A helical surface that mixes greasy and charged side chains poses a double problem: a binder must cover leucine, methionine and tyrosine without stranding the neighbouring lysines and glutamate away from water. Here that surface belongs to the small ribosomal subunit protein bS20c from Ochrophyta, and the binder is a nanobody. All structures and changes in binding are computed, and none is confirmed by measurement.

Target sequence: MANNKSAVKRIKINERNRLVNRTYKGNVKSIIKVYLDNLKTYELSKTDENKNKVDESLKLAYSRIDKATKRNVFHKNKAARKKSQLANYLKMI

Starting nanobody: QVQLQESGGGLVQPGGSLRLSCAASGDIGSNYVDGWYRQAPGHQRELVAVKLFKYYEAYTESVKGRFTISRDNARKMVYLQMNSLKPEDTAVYYCNARVIDRTPGSGYVYQYWGQGTQVTVSS

Here is the predicted structure of the unmutated complex.
């Protein structure tokens, strides 16, 4: 039977991990929104400047997905699917 | 293979409304972009509205606030609700779908067009 100190430590670790996971997920969600907004602008106006914003935000989205995967916030299979989906949106514009 | 067919075009007076429908047959999958384009005589085909995944819609400036694109996934239907129509909206309207090939690693994009439906706005 685990003692009270061991149980309290496990609760604190789980709470910290939950907060870290929310932060990484939030960062990924935020950059994906920026990328999708840039895609909208690029579909309406196909300029080199707008394309650069799409390309830059896609690179950032990949980077943040990779960071979240390295921290075990995402399974690698989920990360691959997210990246593929984002790339597919650009191919269709 | 996807086939698209538009309906709902017609003659309408300025200020009126029309709702265009686009029926999709075949397996369109889950990775696609819906669009409505229009072409007036002597002009190039232009984008009117596009639906990028379930969250995002984009409209050309001249139709913002007047036109709404929507999709009914269960019926495989895409709609363009056109309100406050103006004579400059007169054109043949085409629905469009862009679909990623399901073959892993392919990256190929299939593009499908309907045959078009005439919208005429005249007093």
């Amino acid at each position: 039977m685990a003692n009270n100190k061991s149980a309290v430590k496990r609760i604190k670790i789980n709470e910290r991990n939950r907060l870290v996971n929310r932060t990484y997920k939030g960062n990924v969600k935020s950059i994906i929104k920026v990328y999708l907004d840039n895609l909208k602008t690029y579909e309406l106006s196909k300029t080199d400047e707008n394309k650069n914003k799409v390309d830059e935000s896609l690179k950032l989205a990949y980077s943040r997905i990779d960071k979240a995967t390295k921290r075990n916030v995402f399974h690698k299979n989920k990360a691959a699917r997210k990246k593929s989906q984002l790339a597919n949106y650009l191919k269709m514009i | 293979q996807v086939q698209l067919q538009e309906s709902g075009g017609g003659l309408v007076q300025p200020g009126g409304s029309l709702r265009l429908s686009c029926a999709a047959s075949g397996d369109i999958g889950s990775n696609y972009v819906d669009g409505w384009y229009r072409q007036a005589p002597g002009h190039q085909r232009e984008l009117v509205a596009v639906k990028l995944f379930k969250y995002y819609e984009a409209y050309t400036e001249s139709v913002k606030g007047r036109f709404t694109i929507s999709r009914d996934n269960a019926r495989k239907m895409v709609y363009l609700q056109m309100n406050s129509l103006k004579p400059e909206d007169t054109a043949v309207y085409y629905c469009n779908a862009r679909v990623i090939d399901r073959t892993p690693g392919s990256g190929y994009v299939y593009q499908y067009w309907g045959q078009g439906t005439q919208v005429t706005v005249s007093s």

Numbering runs sequentially along each chain, without an antibody scheme. Every swap is made in the binder, whose loops are called CDR1, CDR2 and CDR3, and each round is compared with the working design, the best so far.

Round 1. Does binding get worse or better with L52P, F53Y and I100Q?

Result: Much worse, most likely. In the starting design, CDR2's Leu52 rests on target Lys40 and its Phe53 on target Leu36 and Tyr89, while CDR3's Ile100 covers target Asn88 and Met92. The variant has no reliable placement. Proline may distort the loop and glutamine may suit methionine poorly, but the effects cannot be separated.

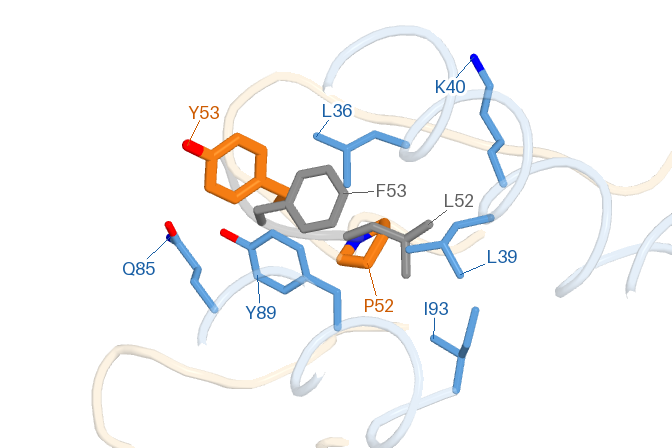
F53Y and L52P near target Leu36, Lys40 and Tyr89, with old side chains gray, new ones orange and target residues blue. Throughout, dashed lines are the polar contacts of just the one model drawn; the description keeps to bonds found in a majority of the models.

Round 2. True or false: V33I, V50A, F53Y and R98Y together would outperform the working design.

Result: False, they are predicted to underperform badly. Binder Val33 in CDR1 normally meets target Met92, and Val50 in CDR2 meets target Glu43. CDR3's Arg98 reaches both, forming a salt bridge with Glu43 while lying against Met92 and hydrogen-bonding to its backbone. No convincing complex emerges, perhaps partly because tyrosine lacks arginine's charge.

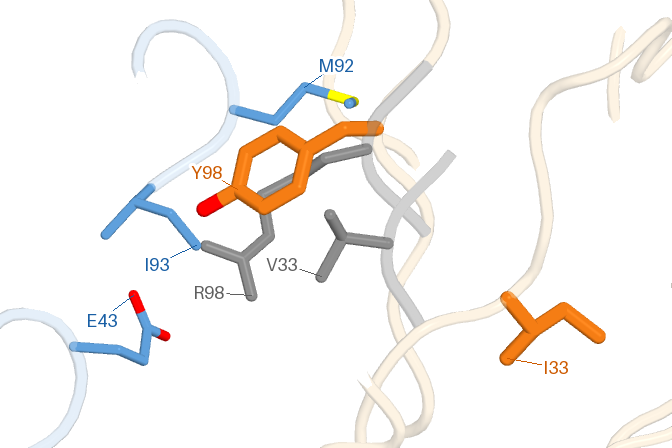
R98Y and V33I laid onto the earlier pose, near target Glu43, Met92 and Ile93.

Round 3. How does R98H affect the bound state?

Result: It is predicted to be greatly destabilised. This swap alone leaves the binder without a dependable pose. Histidine is shorter than arginine and mostly uncharged, so it probably cannot link the target's Glu43 carboxylate to the Met92 backbone.

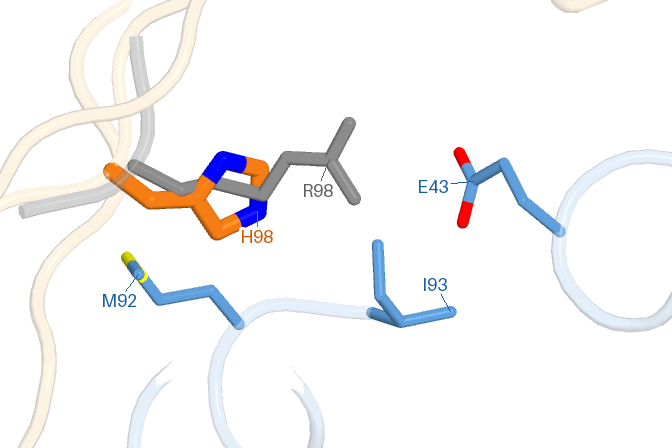
R98H laid onto the earlier pose, near target Glu43 and Met92.

Round 4. Tighter or looser binding after I100A?

Result: Looser, by prediction. Where binder Ile100 covers target Asn88 and Met92, alanine only grazes Met92. A lone methyl group seems too small for this patch.

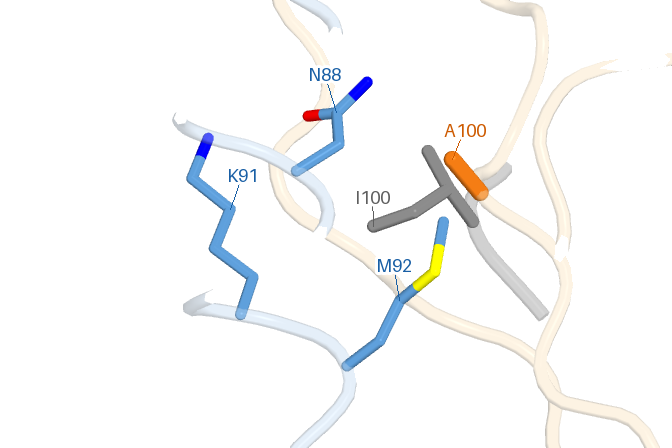
I100A beside target Asn88, Lys91 and Met92.

Round 5. Is binding worse or better with N31G, F53Q, Y56L and R98G?

Result: Far worse, most likely. CDR1's Asn31 hardly reaches the target, but the other swaps remove two CDR2 rings from target Leu36 and strip away binder Arg98. The model cannot place the variant with confidence. Losing the arginine could suffice, though the others may contribute.

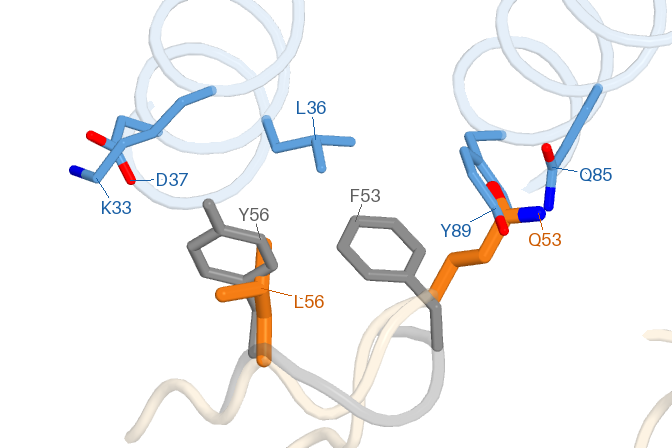
Y56L and F53Q laid onto the earlier pose, near target Leu36 and Tyr89.

Round 6. True or false: V50P, L52D and E57N would improve on the working design.

Result: False, binding is expected to fall sharply. Binder Val50 and Leu52 lie against target Glu43 and Lys40, and binder Glu57 just brushes Lys40. Aspartate might seem a natural partner for that lysine, yet no trustworthy pose results. Lost nonpolar contact or a proline disrupting the strand could explain this.

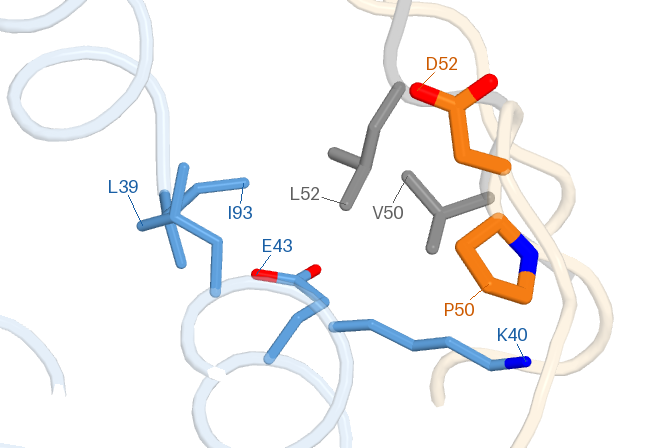
L52D and V50P laid onto the earlier pose, near target Leu39, Lys40 and Glu43.

Round 7. What do V50H, L52Q, R98H and I100S do to the bound state?

Result: They destabilise it severely in the model. Three nonpolar side chains facing target Glu43, Lys40 and Met92 turn polar, and the placement becomes uncertain. Since R98H is damaging alone, this says little about its companions.

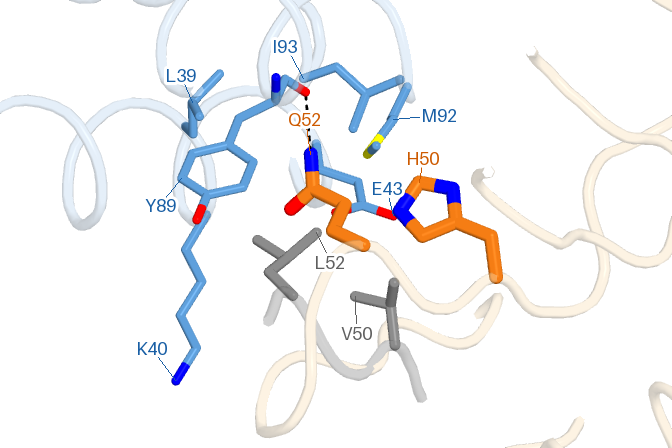
L52Q and V50H near target Lys40, Glu43 and Tyr89.

Round 8. Tighter or looser after F53Y alone?

Result: Tighter, by prediction, and this becomes the working design. Oddly, Tyr53 keeps no steady hold on target Leu36 or Tyr89, and binder framework residue Leu47 leaves target Glu43. The interface rearranges, with binder Leu52 and Tyr55 now meeting Tyr89, so the benefit may be indirect. The losses in rounds 1 and 2 evidently cannot be blamed on F53Y by itself.

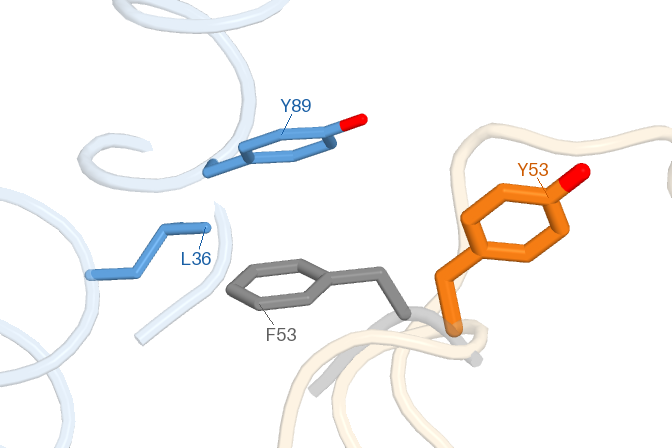
F53Y with target Leu36 and Tyr89.

Round 9. Does binding get worse or better with L52I?

Result: Much worse, most likely. Isoleucine keeps leucine's contact with target Tyr89 and adds Leu39, and binder Tyr53 and Ile100 also gain contacts. However, binder Val50 leaves target Glu43, Tyr56 leaves target Leu39, and Tyr55 loses its hydrogen bond to Tyr89. Branching closer to the backbone may unsettle the rest of CDR2.

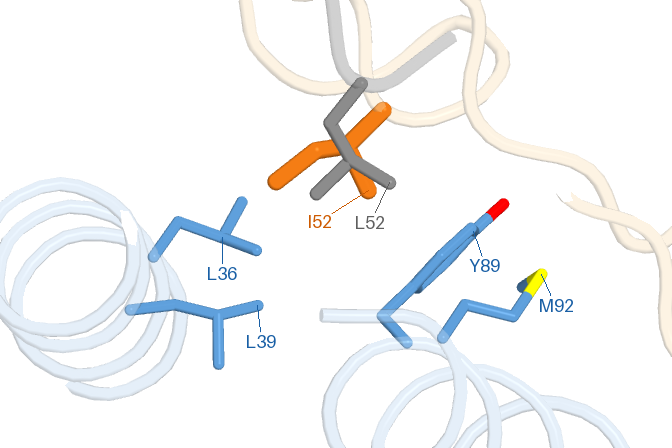
L52I among target Leu36, Leu39 and Tyr89.

Round 10. True or false: Y32N, Y56T and A58G would outperform the working design.

Result: True, they are predicted to, and all three are carried forward. Binder position 32 in CDR1 stays peripheral. Thr56 gives up tyrosine's hydrogen bond to target Glu43 and settles against target Leu36 and Lys40, while Gly58 largely withdraws from target Lys40 and Leu44.

Elsewhere, binder Tyr55 releases target Leu36 and Tyr89, but binder Val33 gains target Tyr89 and Ile93, and framework Tyr37 hydrogen-bonds to Glu43. Smaller CDR2 side chains may allow a better overall fit.

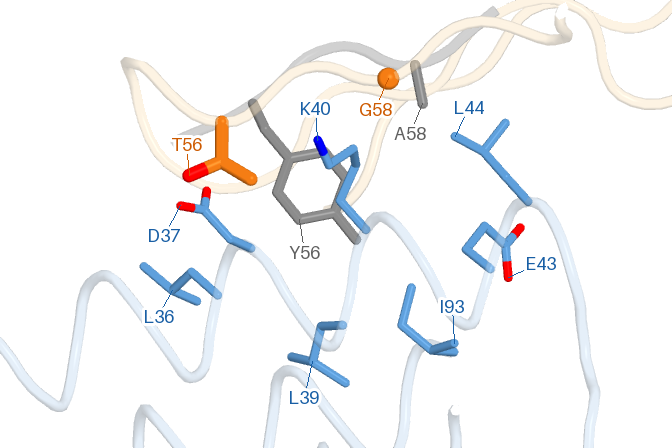
Y56T and A58G near target Leu36, Lys40, Glu43 and Leu44.

Round 11. How does L52Q affect the bound state?

Result: It is strongly destabilised in the prediction. Binder Leu52 by now touches target Leu39, Lys40 and Tyr89, whereas glutamine keeps only Lys40. The binder shifts, and despite new contacts from its Tyr37 and Val50, its Val33 loses target Tyr89, Met92 and Ile93. A polar amide seems ill-suited to this greasy spot.

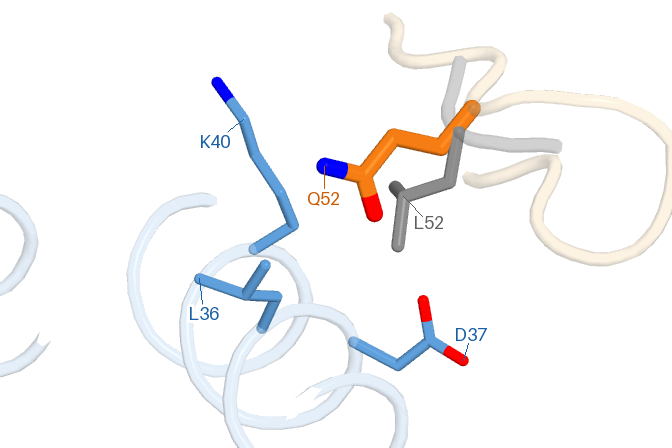
L52Q near target Leu36, Asp37 and Lys40, with the old binder laid onto the new pose.

Round 12. Tighter or looser after N31D, D34T, Y53D and G107D?

Result: Tighter, as computed, and all four join the working design. Binder Asp31 turns a glancing contact into a hydrogen bond with target Gln85, and CDR3's Asp107 forms a salt bridge with target Lys91. Position 34 makes no steady contact before or after. Asp53 barely meets target Leu36 and Tyr89, which Tyr53 has been covering since round 10.

The binder's Leu52 backbone now hydrogen-bonds to Tyr89, and its Tyr55 backbone and Thr56 to target Lys33. Added negative charge plausibly suits this lysine-rich target, but no single swap can take the credit.

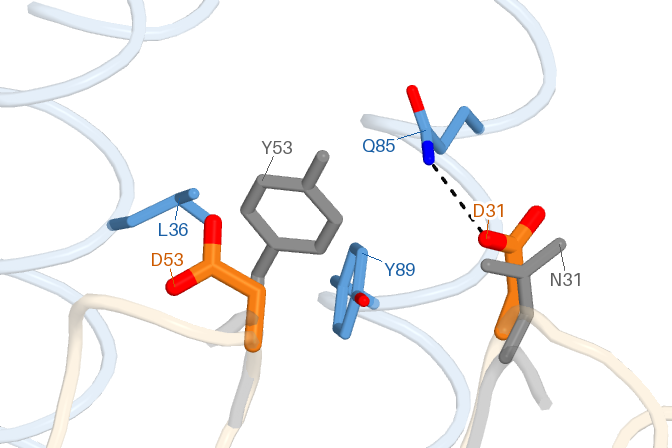
N31D and Y53D near target Leu36, Gln85 and Tyr89.

Round 13. Is binding worse or better with G58A?

Result: Worse, most likely. The restored methyl group presses on target Lys40 and Leu44, and binder Thr56 also meets Lys40. Yet binder Leu52 leaves that lysine, and both hydrogen bonds to target Lys33 disappear. Glycine apparently lets CDR2 sit more favourably.

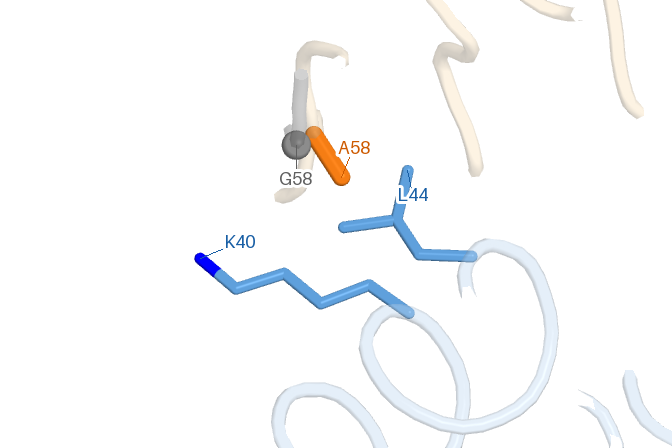
G58A beside target Lys40 and Leu44.

Round 14. True or false: V33P, Y55F, G58F and Y59T would beat the working design.

Result: False, they are expected to fall far short. The swaps alter binder Val33, which covers target Tyr89, Met92 and Ile93, and Tyr55, whose backbone bonds to target Lys33. Positions 58 and 59 only skim target Leu44. No credible pose remains. Phenylalanine may crowd a spot where even alanine is unfavourable, or proline may distort CDR1.

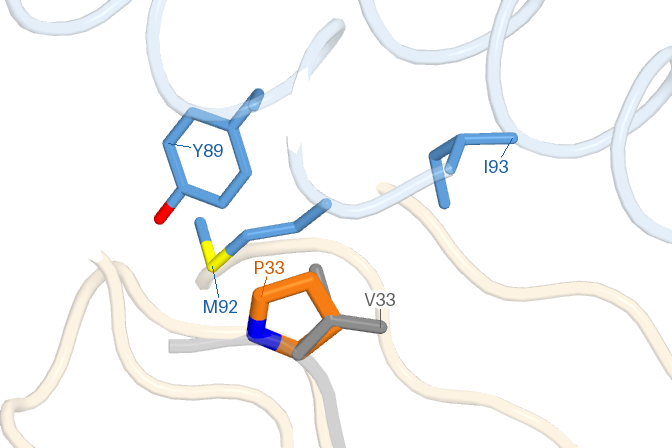
V33P laid onto the earlier pose, near target Tyr89, Met92 and Ile93.

Round 15. What happens to the bound state with D53I, Y55G, G58A and D107S?

Result: It is predicted to be heavily destabilised. Binder Ile53 gains contact with target Leu36 and Tyr89, and Ala58 with target Lys40 and Leu44. But Gly55 loses the bond to target Lys33, and Ser107 touches target Lys91 without a salt bridge. Binder Asp31 also releases target Gln85, and Val33 slips off Tyr89 and Ile93. New contacts along CDR2 apparently cannot repay these losses.

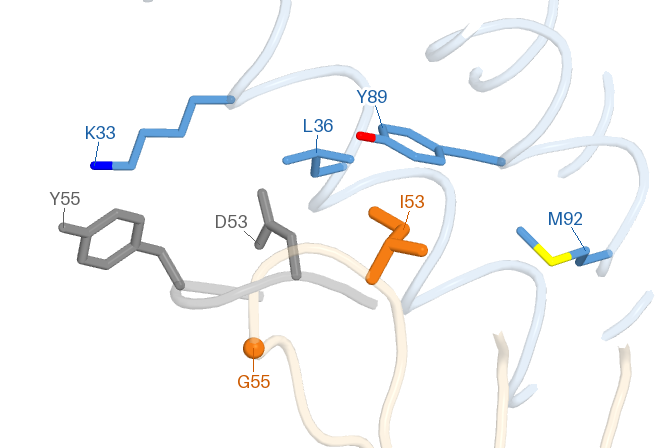
D53I and Y55G near target Lys33, Leu36 and Tyr89.

Round 16. Tighter or looser after I100V?

Result: Neither, really, by prediction, so isoleucine stays. Valine covers the same target residues, Asn88, Lys91 and Met92, and the backbone of binder Ser106 adds a hydrogen bond to Lys91. Unlike alanine earlier, valine seems large enough.

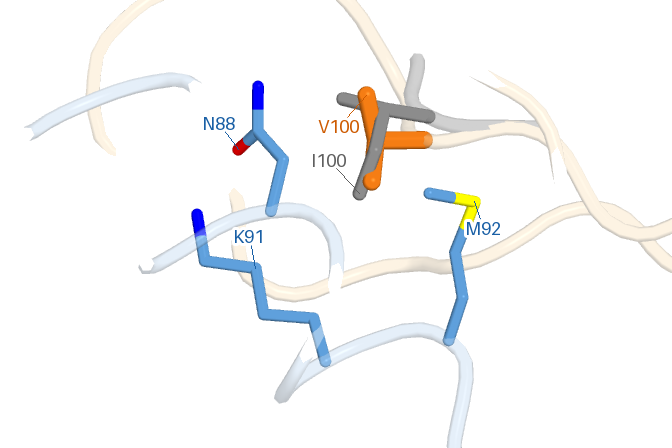
I100V beside target Asn88, Lys91 and Met92.

Round 17. Does binding get worse or better with I28L?

Result: Most likely neither, and the swap is not kept. Neither side chain at this CDR1 position steadily touches the target. Binder Thr56 loses its hydrogen bond to target Lys33, suggesting that this bond alone matters little.

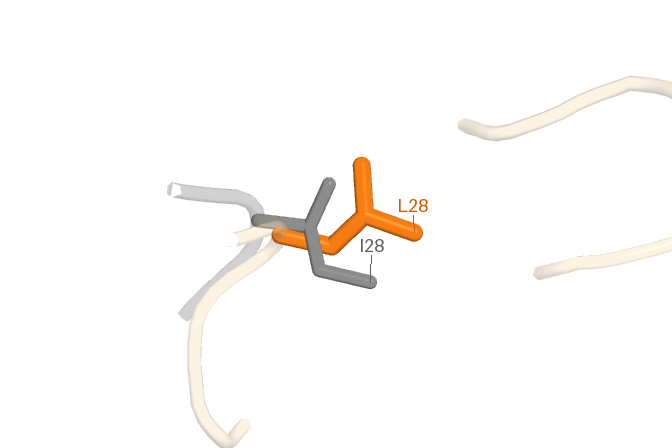
I28L, with no target residue close enough to be drawn.

Round 18. True or false: I100V, T103V and Y108V would outperform the working design.

Result: False, the two are predicted to roughly tie, so the working design stands. Binder Val100 keeps target Asn88 and Met92 but loses Lys91, which again bonds to the binder's Ser106 backbone. CDR3 positions 103 and 108 make no steady contact before or after, which probably explains their tolerance.

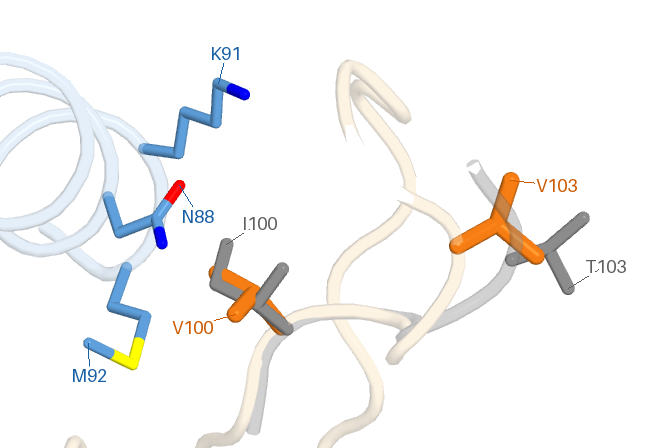
I100V and T103V, with target Asn88, Lys91 and Met92.

The best design overall comes from round 12. It carries N31D, Y32N, D34T, F53D, Y56T, A58G and G107D relative to the start, and is predicted to bind far better, with a confidently modelled interface.

Final nanobody: QVQLQESGGGLVQPGGSLRLSCAASGDIGSDNVTGWYRQAPGHQRELVAVKLDKYTEGYTESVKGRFTISRDNARKMVYLQMNSLKPEDTAVYYCNARVIDRTPGSDYVYQYWGQGTQVTVSS

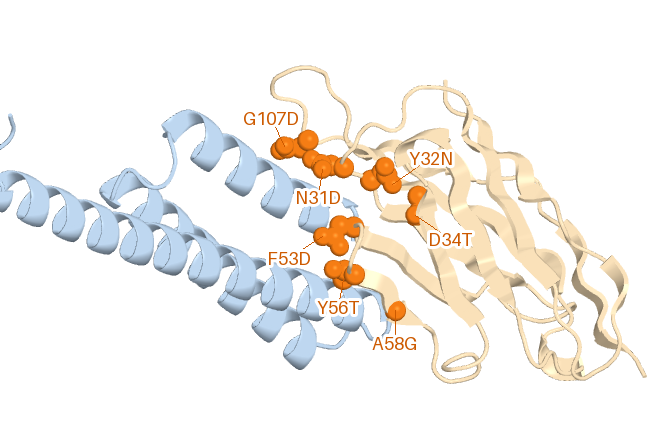
The whole final complex, with the target pale blue, the binder pale orange and side chains that differ from the start as orange spheres.

What does this target want from a binder? The predictions favor a nonpolar centre: binder Leu52 against target Leu39, Lys40 and Tyr89, binder Val33 against target Tyr89, Met92 and Ile93, and isoleucine or valine at binder position 100 over target Met92, with Val109 alongside. They favor the long, positive Arg98 linking target Glu43 to the Met92 backbone, while binder Tyr37, Leu47 and Val50 also meet Glu43.

Around that centre, they favor polar partners, though these arrive only in combination: binder Asp31 for target Gln85, Asp107 for target Lys91, and Thr56 and the Tyr55 backbone for target Lys33. Binder position 58 does better as glycine than as alanine.

The predictions argue against replacing Arg98, putting isoleucine or glutamine at 52, or shrinking 100 to alanine. Every proline-containing variant also fares badly, though always alongside other swaps. Extra contact at one position is best judged by what it costs the rest of the interface.